Editing an antibody Fv against the Flavobacteriaceae co-chaperone DjlA N-terminal domain-containing protein

The target here is the co-chaperone DjlA N-terminal domain-containing protein from Flavobacteriaceae, possibly just one domain of it.

Target sequence: MSDFKTTWTQKELSAYLLLYCANVDYIESEEEVEMIRAKVDPAEYKSIHKEFEHDNDYQSIQKIQAAVERLGLSKTHIDIMIAEMKALFVADGEFDATEHALFNGIKKLLEEQ

Starting antibody Fv, heavy and light chains: VH: EVQLQQSGPVLVKPGASVKISCKASGYTSTNYIMHWVRQSNGKSLEWIGRIEPKDGKTSYKHNFKDKASLTVDKSSSTAYMELHSLTSEDSAVYYCARELLPYWGQGTTLTVSS VL: QAVVTQESALTTSPGETVTLTCRSSTGAESVRQYANWVQEKPDHLFTGLIAGSFIQLPGVPARFSGSLIGDKAALTITGAQTEDEAIYFCALRFGDYLVFGGGTKLTVL

The two are predicted to dock like this:
């Protein structure tokens, strides 16, 4: 599907994915930012954030899917990433039908080959 | 169940200011950005700006920066747009729309006539 | 500065698949361009269909889907119905800003 290669570790993929989720949902609270920063060390965060800022949404989708495939993540690891996504969407104190739709749409992205 | 109820139609003379309200119900209004959009002559949509209700931060399209002022009243779950120095070119239907655009108000018709 | 371009009109028939497209005219200073699709039915009834380019919003029928095709956002109606006759706007998000396209009038005959 995608030619977009990454050299991301699993932790870097998780940080990138959470940046994508936060951006699509307009999430900018310090709590959500801190959740993302906790995934990687400061140098890794700076690098991943800079890459994210240069990517458009098409590139982001392709890179995430390619990284999931390249890393050979088990269902258990994918489920952990999904739980981290849900924690991010819930962190601002509300999870209504719109956040549920965002969460499910991105979850489906991760679960498809 | 989500409703965005806007104030009624307004007829004013050039040079006036008006304040349009958008009352939110069916959700926690402080958790979602509110967008404002106008529709001129029945077709084209033009984004005016947005407001973050938690802290009142705003962003405007450049040409609306001196035309519109967005505010919120958290206690009443009501967003407001004040339009200044109106001209006939500002005659349009004005809408509020919630973050990600799932829900829209019914529109407020503004007529500026000489 | 960005201009968002949509087809002005499209015609389809009940049961057919139709795709509407949306693209920016320029490379915007914003790195990200999330697409939103909105339906306007008669009497100024606006309903959001798609956000985040591909995410179906609550209550939207399954026949509506969003996708990205190269530099374009696309709205696909799989198995169009007569009640889908409407005007469809896309809005591209550039950071804090939205820019609306001119709208596509979809006729279902």
């Amino acid at each position: 599907m995608s030619d977009f290669k990454t050299t991301w570790t699993q932790k870097e993929l998780s940080a990138y994915l959470l940046l994508y989720c936060a951006n699509v949902d307009y999430i900018e609270s310090e709590e959500e930012v801190e959740m993302i920063r906790a995934k990687v060390d400061p140098a890794e965060y700076k690098s991943i954030h800079k890459e994210f800022e240069h990517d458009n949404d098409y590139q982001s989708i392709q890179k995430i899917q390619a990284a999931v495939e390249r890393l050979g993540l088990s269902k258990t690891h994918i489920d952990i990433m999904i739980a981290e996504m849900k924690a991010l969407f819930v962190a601002d104190g509300e999870f209504d039908a719109t956040e549920h739709a965002l969460f499910n749409g991105i979850k489906k992205l991760l679960e498809e080959q | 169940e989500v409703q965005l109820q806007q104030s009624g139609p307004v007829l004013v003379k050039p040079g006036a200011s008006v304040k349009i309200s958008c009352k939110a119900s069916g959700y926690t209004s402080t958790n979602y950005i509110m967008h404002w959009v106008r529709q001129s002559n029945g077709k084209s949509l033009e984004w005016i700006g947005r407001i973050e209700p938690k802290d009142g931060k705003t962003s405007y399209k450049h040409n609306f920066k001196d035309k519109a002022s967005l505010t919120v009243d958290k206690s009443s779950s009501t967003a407001y747009m004040e339009l200044h120095s109106l001209t006939s070119e500002d005659s349009a239907v004005y809408y509020c729309a919630r973050e990600l655009l799932p829900y829209w108000g019914q529109g407020t018709t503004l007529t500026v006539s000489s | 500065q960005a201009v968002v371009t949509q087809e002005s009109a499209l015609t389809t028939s009940p049961g057919e698949t139709v795709t509407l497209t949306c693209r920016s005219s320029t490379g915007a200073e914003s790195v990200r361009q999330y697409a939103n699709w909105v339906q306007e039915k008669p009497d100024h009834l606006f309903t959001g269909l798609i956000a985040g380019s591909f995410i179906q919003l609550p209550g939207v029928p399954a026949r509506f889907s969003g996708s990205l095709i190269g530099d374009k956002a696309a709205l696909t109606i799989t198995g169009a119905q007569t009640e889908d006759e409407a005007i469809y706007f896309c809005a591209l998000r550039f950071g804090d800003y939205l820019v609306f396209g001119g709208g596509t009038k979809l006729t279902v005959l």

Everything below, structures and outcomes alike, was computed from predicted models and never measured in a lab. Residues are numbered straight along each chain as shown, not by an antibody scheme.

The first step tried heavy Y32N, in CDR-H1. The Y32N form of the binder was predicted to grip the target far less tightly. In the starting design, heavy Y32 lay against the target's E94, D96 and E99 and hydrogen-bonded to D96 and E99. With asparagine there, the model no longer settled on a reliable binding arrangement, so there are no new contacts to read. Asparagine is smaller and has no aromatic ring, so lost contact area is a plausible reason, though not a proven one. The starting design stayed as the reference.

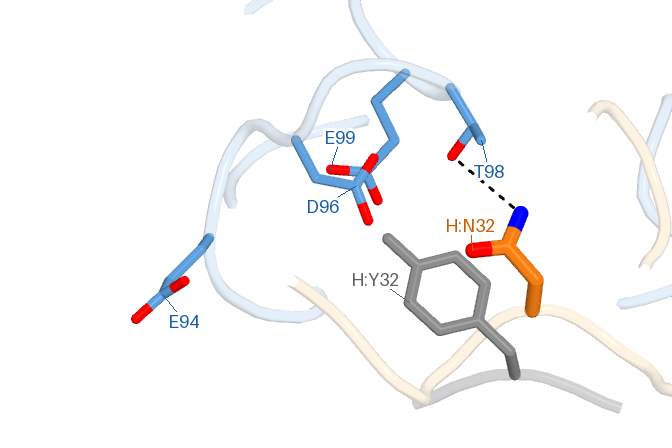
Close-up of heavy Y32N, with the old side chain in gray, the new one in orange and the target's E94, D96, T98 and E99 in blue. These views use one predicted model apiece and draw its polar contacts as dashes; the text counts only contacts that most of the models share.

The next edit was light R93K, in CDR-L3. When K93 was put into the binder, predicted affinity for the target fell by a large margin. The original arginine side chain hydrogen-bonded to the backbone of target N23 and to Y26, and also rested against Y26. Lysine left the model without a trustworthy placement. Both side chains are positively charged, so charge alone was probably not enough here; arginine's larger, flatter head group can form more hydrogen bonds than lysine's single amine. The reference was still the starting design.

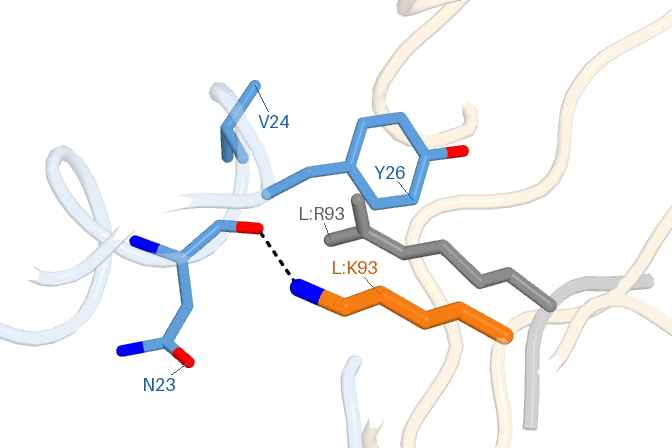
Close-up of light R93K, with target residues N23, V24 and Y26.

Then came light I55G, in CDR-L2. Once G55 was introduced, the interaction between binder and target was predicted to strengthen. That may surprise you, because isoleucine had been touching the target's A101 and L102, on a helix, and glycine has no side chain to replace it. Only faint contact with A101, L102 and G105 remained, and neighboring light P58 lost its contact with T98. The contacts don't explain the gain; at most, they suggest that a greasy side chain was not needed at this spot. I55G was kept, and the reference now carried it.

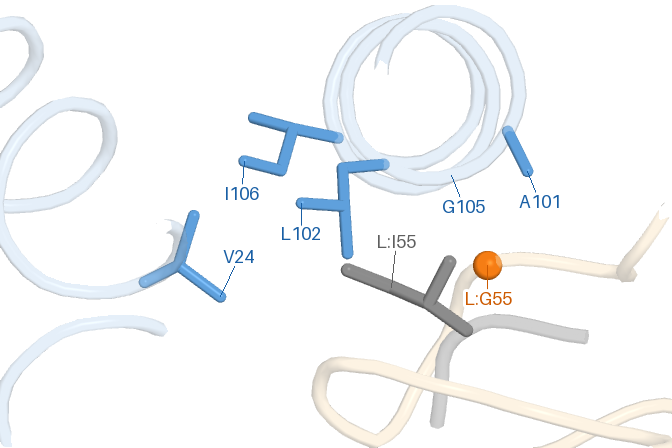
Close-up of light I55G, with target residues V24, A101, L102, G105 and I106.

Light R32K, in CDR-L1, was tested on top of that. The R32K form of the binder was predicted to grip the target more tightly. In the reference, the R32 side chain hydrogen-bonded to the backbone of F52 and D55 and to S60, formed a salt bridge with D57, and lay against F52. The lysine kept the two backbone hydrogen bonds and touched Y20, F52, N56 and D57, while the bond to S60 went away. Light Y34 also lost its contact with D57. A positive charge fits beside the acidic D55 and D57, but arginine had that too, so charge doesn't say why lysine came out ahead. R32K joined I55G in the reference.

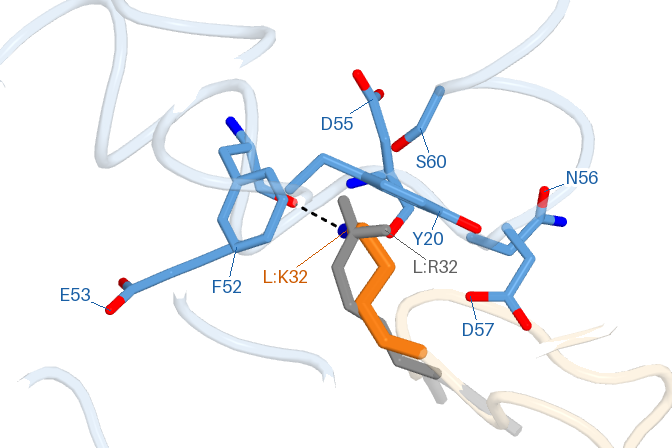
Close-up of light R32K, with target residues Y20, F52, E53, D55, N56, D57 and S60.

Next was heavy L100F, in CDR-H3. When F100 was put into the binder, predicted affinity for the target held about level. Leucine had rested against the target's L102; phenylalanine reached D25 and T98 as well. Around it, light Y34 gained a hydrogen bond to N23, while heavy P102 lost its contact with T98 and light K32 its contact with Y20. Both side chains are hydrophobic, which probably explains why the swap was tolerated, and the extra reach bought nothing visible. The reference did not change.

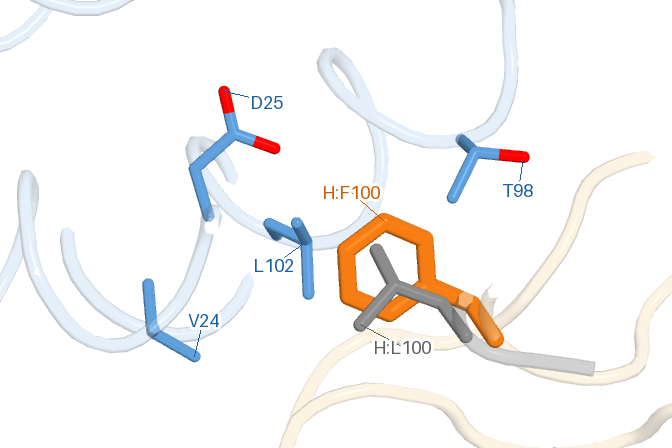
Close-up of heavy L100F, with target residues V24, D25, T98 and L102.

Heavy Y103E, also in CDR-H3, followed. Once E103 was introduced, the predicted interaction between binder and target persisted at about the same strength. Tyrosine had touched target T98, whereas glutamate made no lasting contact. Heavy Y32 lost its contacts with target E99, and heavy P102 lost its touch on T98. Since all of that went without a clear penalty, the tyrosine was probably contributing little. The edit was not carried forward.

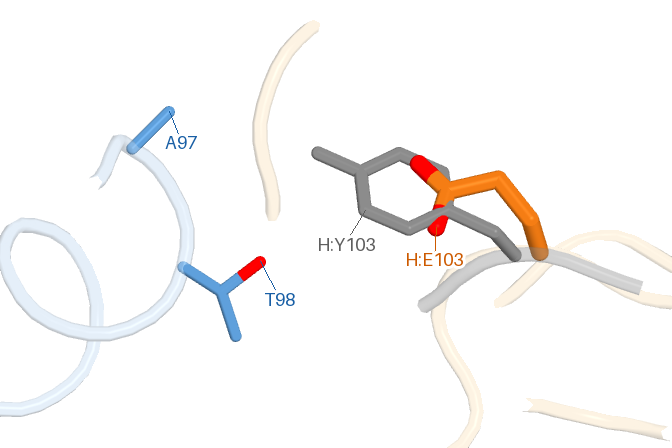
Close-up of heavy Y103E, with target residues A97 and T98.

Light R93 came up again, this time as R93Y. The R93Y form of the binder was predicted to grip the target far less tightly. In the reference, the arginine side chain hydrogen-bonded to the backbone of N23 and V24 and lay against Y26. With tyrosine, the whole binder was modelled in a different place, with Y93 against T76. Tyrosine brings an aromatic ring but no positive charge, and lysine had brought the charge without arginine's head group. Neither stood in for arginine, which suggests that its particular mix of charge and hydrogen bonding matters. The reference kept R93.

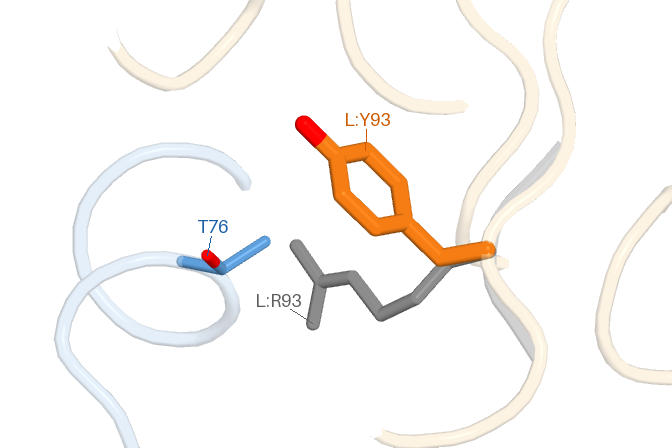
Close-up of light R93Y, the old binder laid onto the new pose, with target residue T76.

The following edit was light P58R, in CDR-L2. When R58 was put into the binder, predicted affinity for the target fell heavily. Proline had sat against A97, a small nonpolar residue at the start of a target helix. The arginine version gave no dependable placement. A long, charged side chain is a poor match for a small, greasy contact, and that is the likeliest reading. The reference stayed put.

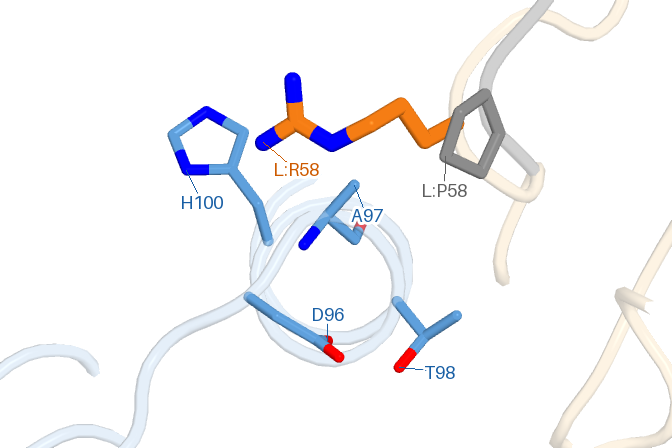
Close-up of light P58R, the variant laid onto the earlier design's pose, with target residues D96, A97, T98 and H100.

Light Q33H, in CDR-L1, was next. Once H33 was introduced, the interaction between binder and target was predicted to strengthen. The listed contact was the same before and after: a hydrogen bond from the binder's own backbone at position 33 to target D57. The side chain made no recorded contact in either case, so the contacts don't account for the gain. Q33H was kept, giving a reference with light K32, H33 and G55.

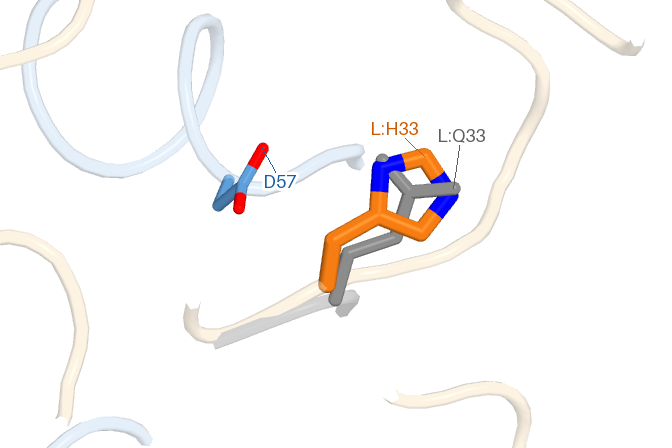
Close-up of light Q33H, with target residue D57.

Heavy L100F was then retried on this newer reference. The L100F form of the binder was predicted to grip the target about as tightly as before. Leucine was touching Y26 and L102; phenylalanine touched D25, T98 and L102. Heavy T28 lost its hydrogen bond to E94. As in the earlier attempt, one hydrophobic side chain seems to have replaced another at no clear cost or benefit. L100 remained.

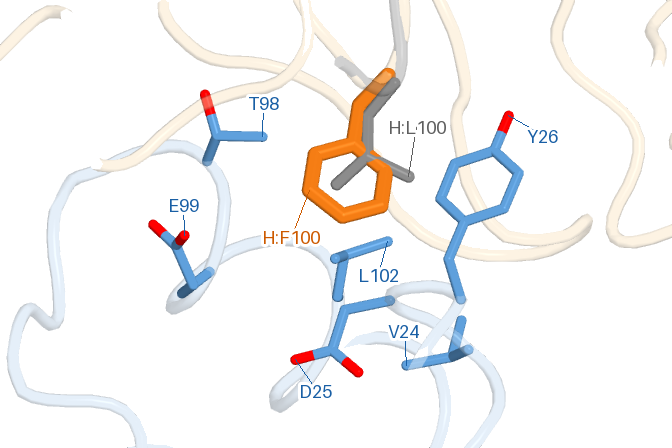
Close-up of heavy L100F on the newer reference, with target residues V24, D25, Y26, T98, E99 and L102.

After that came light E29D, in CDR-L1. When D29 was put into the binder, predicted affinity for the target stayed roughly where it was. Glutamate had only grazed N56, in a target loop. With aspartate, the binder's backbone at position 29 hydrogen-bonded to N56, and heavy R50 picked up a contact with Y26. The acidic charge was kept and only the length changed, which fits a small effect. On its own, the edit did not enter the reference.

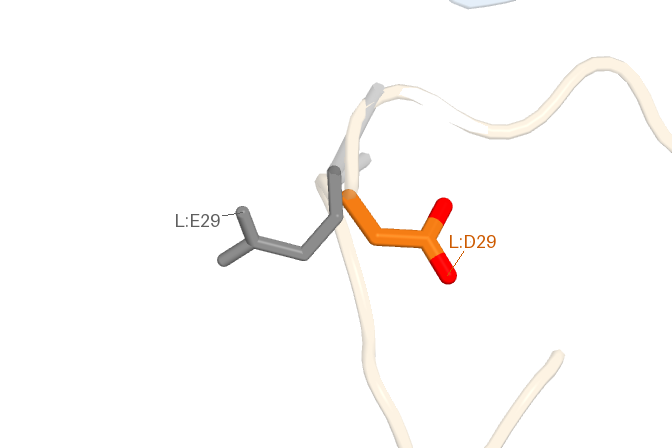
Close-up of light E29D, where no target residue is close enough to be drawn.

Heavy position 32 returned as Y32Q. Once Q32 was introduced, the predicted interaction between binder and target persisted with little change. Tyrosine had hydrogen-bonded to and lain against D96 and E99 of the target; glutamine kept only the hydrogen bond to D96. Bonds from heavy T28 and N31 to E94 disappeared, as did the salt bridge between heavy R98 and D96. The contacts alone would have suggested a loss. Glutamine is one carbon longer than the asparagine that did so badly, but the reference had also changed since then, so the two results can't be compared cleanly. Y32 stayed in place.

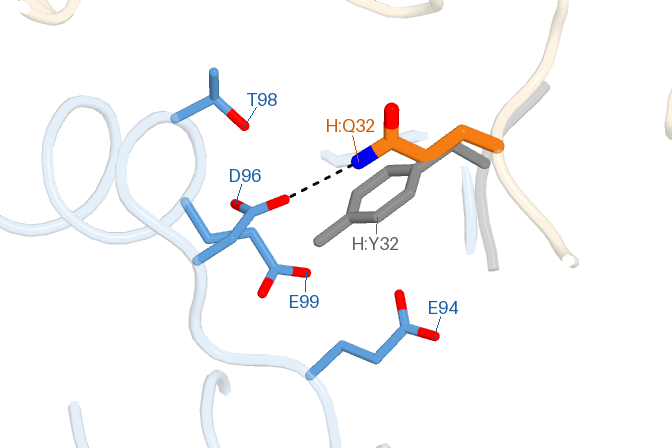
Close-up of heavy Y32Q, with target residues E94, D96, T98 and E99.

Heavy E99L, in CDR-H3, was the next edit. The E99L form of the binder was predicted to grip the target far less tightly. On paper, glutamate looked like a liability, because it sat near the target's D25, another negative charge. It also rested against Y26, though, and leucine made no lasting contact at all. Heavy Y32 lost its contacts with target E99, and heavy T28 its bond to E94. Removing the charge clash evidently did not pay for what was lost; a polar, charged residue may simply suit this spot better than a greasy one. The reference was unchanged.

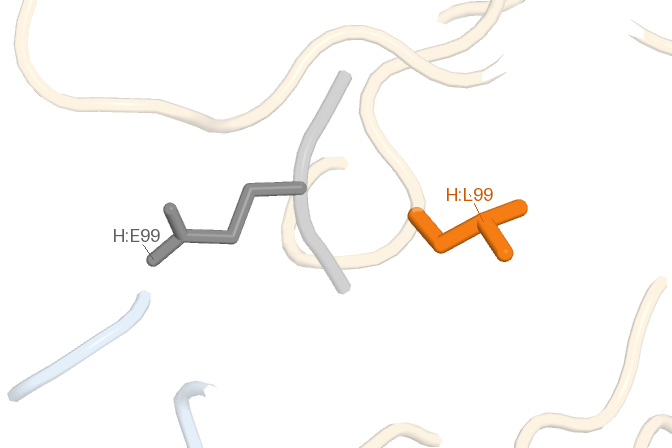
Close-up of heavy E99L, the old binder laid onto the new pose, where no target residue is close enough to be drawn.

The next step combined three edits: heavy Y32H/light E29D/light Y34F. When all three were put into the binder, predicted affinity for the target rose. Heavy H32 kept the hydrogen bond to D96 but lost the contacts with target E99. Light D29 made the same backbone hydrogen bond to N56 as before. Light F34 stayed against Y20, N23 and V24 and kept its backbone hydrogen bond to D57, so losing the tyrosine's hydroxyl cost none of its listed contacts. E29D alone had changed little, but Y32H and Y34F were never tested separately, so the gain can't be assigned to any one of them. All three went into the reference.

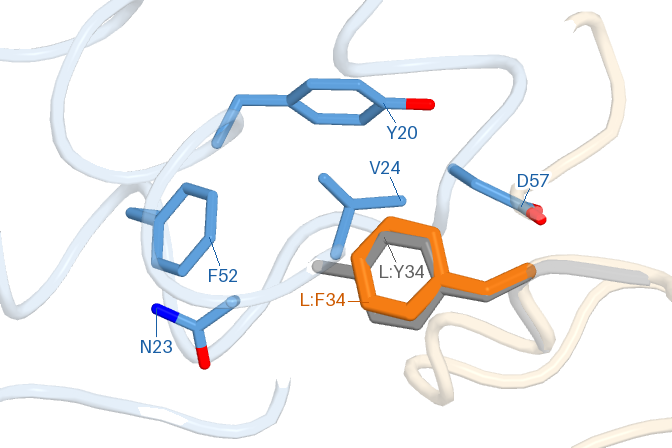
Close-up of light Y34F, with target residues Y20, N23, V24, F52 and D57.

Heavy L100F was tried once more on the updated reference. Once F100 was introduced, the predicted interaction between binder and target again persisted at about the same level. Leucine touched Y26 and L102; phenylalanine touched both of those plus D25 and T98. More contact brought no clear gain, in keeping with a spot that accepts either hydrophobic side chain. L100 was retained.

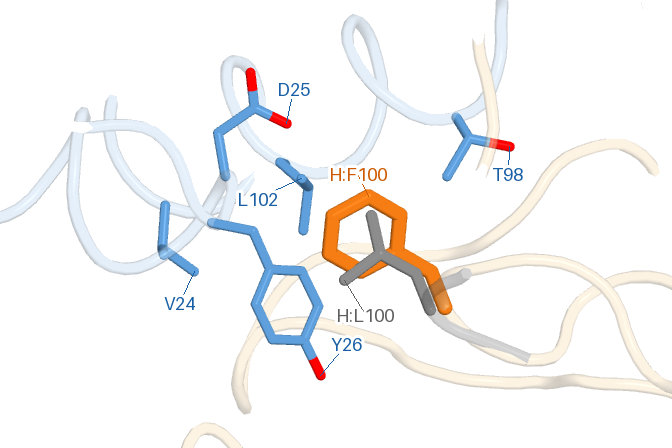
Close-up of heavy L100F on the updated reference, with target residues V24, D25, Y26, T98 and L102.

The best design overall was therefore the reference from the triple edit, with heavy Y32H and light E29D, R32K, Q33H, Y34F and I55G. It was predicted to bind far better than the starting design, and its modelled interface was a confident one.

Final design, heavy and light chains: VH: EVQLQQSGPVLVKPGASVKISCKASGYTSTNHIMHWVRQSNGKSLEWIGRIEPKDGKTSYKHNFKDKASLTVDKSSSTAYMELHSLTSEDSAVYYCARELLPYWGQGTTLTVSS VL: QAVVTQESALTTSPGETVTLTCRSSTGADSVKHFANWVQEKPDHLFTGLIAGSFGQLPGVPARFSGSLIGDKAALTITGAQTEDEAIYFCALRFGDYLVFGGGTKLTVL

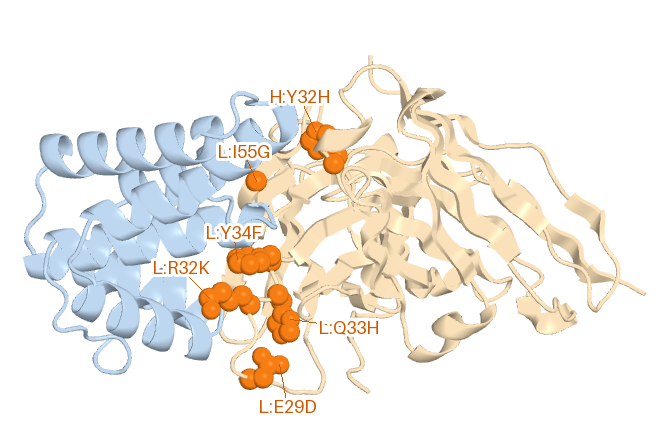
The whole final complex, with the target in pale blue, the binder in pale orange and the side chains that differ from the start as orange spheres.

So what does this target seem to want? The predictions most clearly favor keeping arginine at light 93, where it bonds to the backbone of N23 and V24 and lies against Y26; lysine and tyrosine both did far worse. At light 32 they favor a positive charge beside D55 and D57, with lysine ahead of arginine. At light 58 they favor the compact, nonpolar proline against A97, and a long charged side chain there is one to avoid.

In CDR-H3, keep glutamate at heavy 99 despite its closeness to D25, since leucine did far worse. Heavy 100 wants something hydrophobic near Y26 and L102, and leucine and phenylalanine came out level. Heavy 103 looks forgiving. Heavy R98 pairs sensibly with the acidic D96, but it was never edited, so its importance is untested.

Heavy 32 is less settled. Asparagine did badly in the starting design, glutamine was neutral later, and histidine came in with a winning group, so a side chain that can hydrogen-bond to D96 is a reasonable but tentative choice. An aromatic residue at light 34 suits the pocket of Y20, N23 and V24, though phenylalanine's own share of the gain is unknown. Glycine at light 55 and histidine at light 33 were each favored alone, for reasons the contacts don't show. Aspartate at light 29 looks harmless rather than proven helpful.

The broader lesson is not to rank edits by counting contacts. Here, some gains came with fewer contacts, and added ones often changed nothing.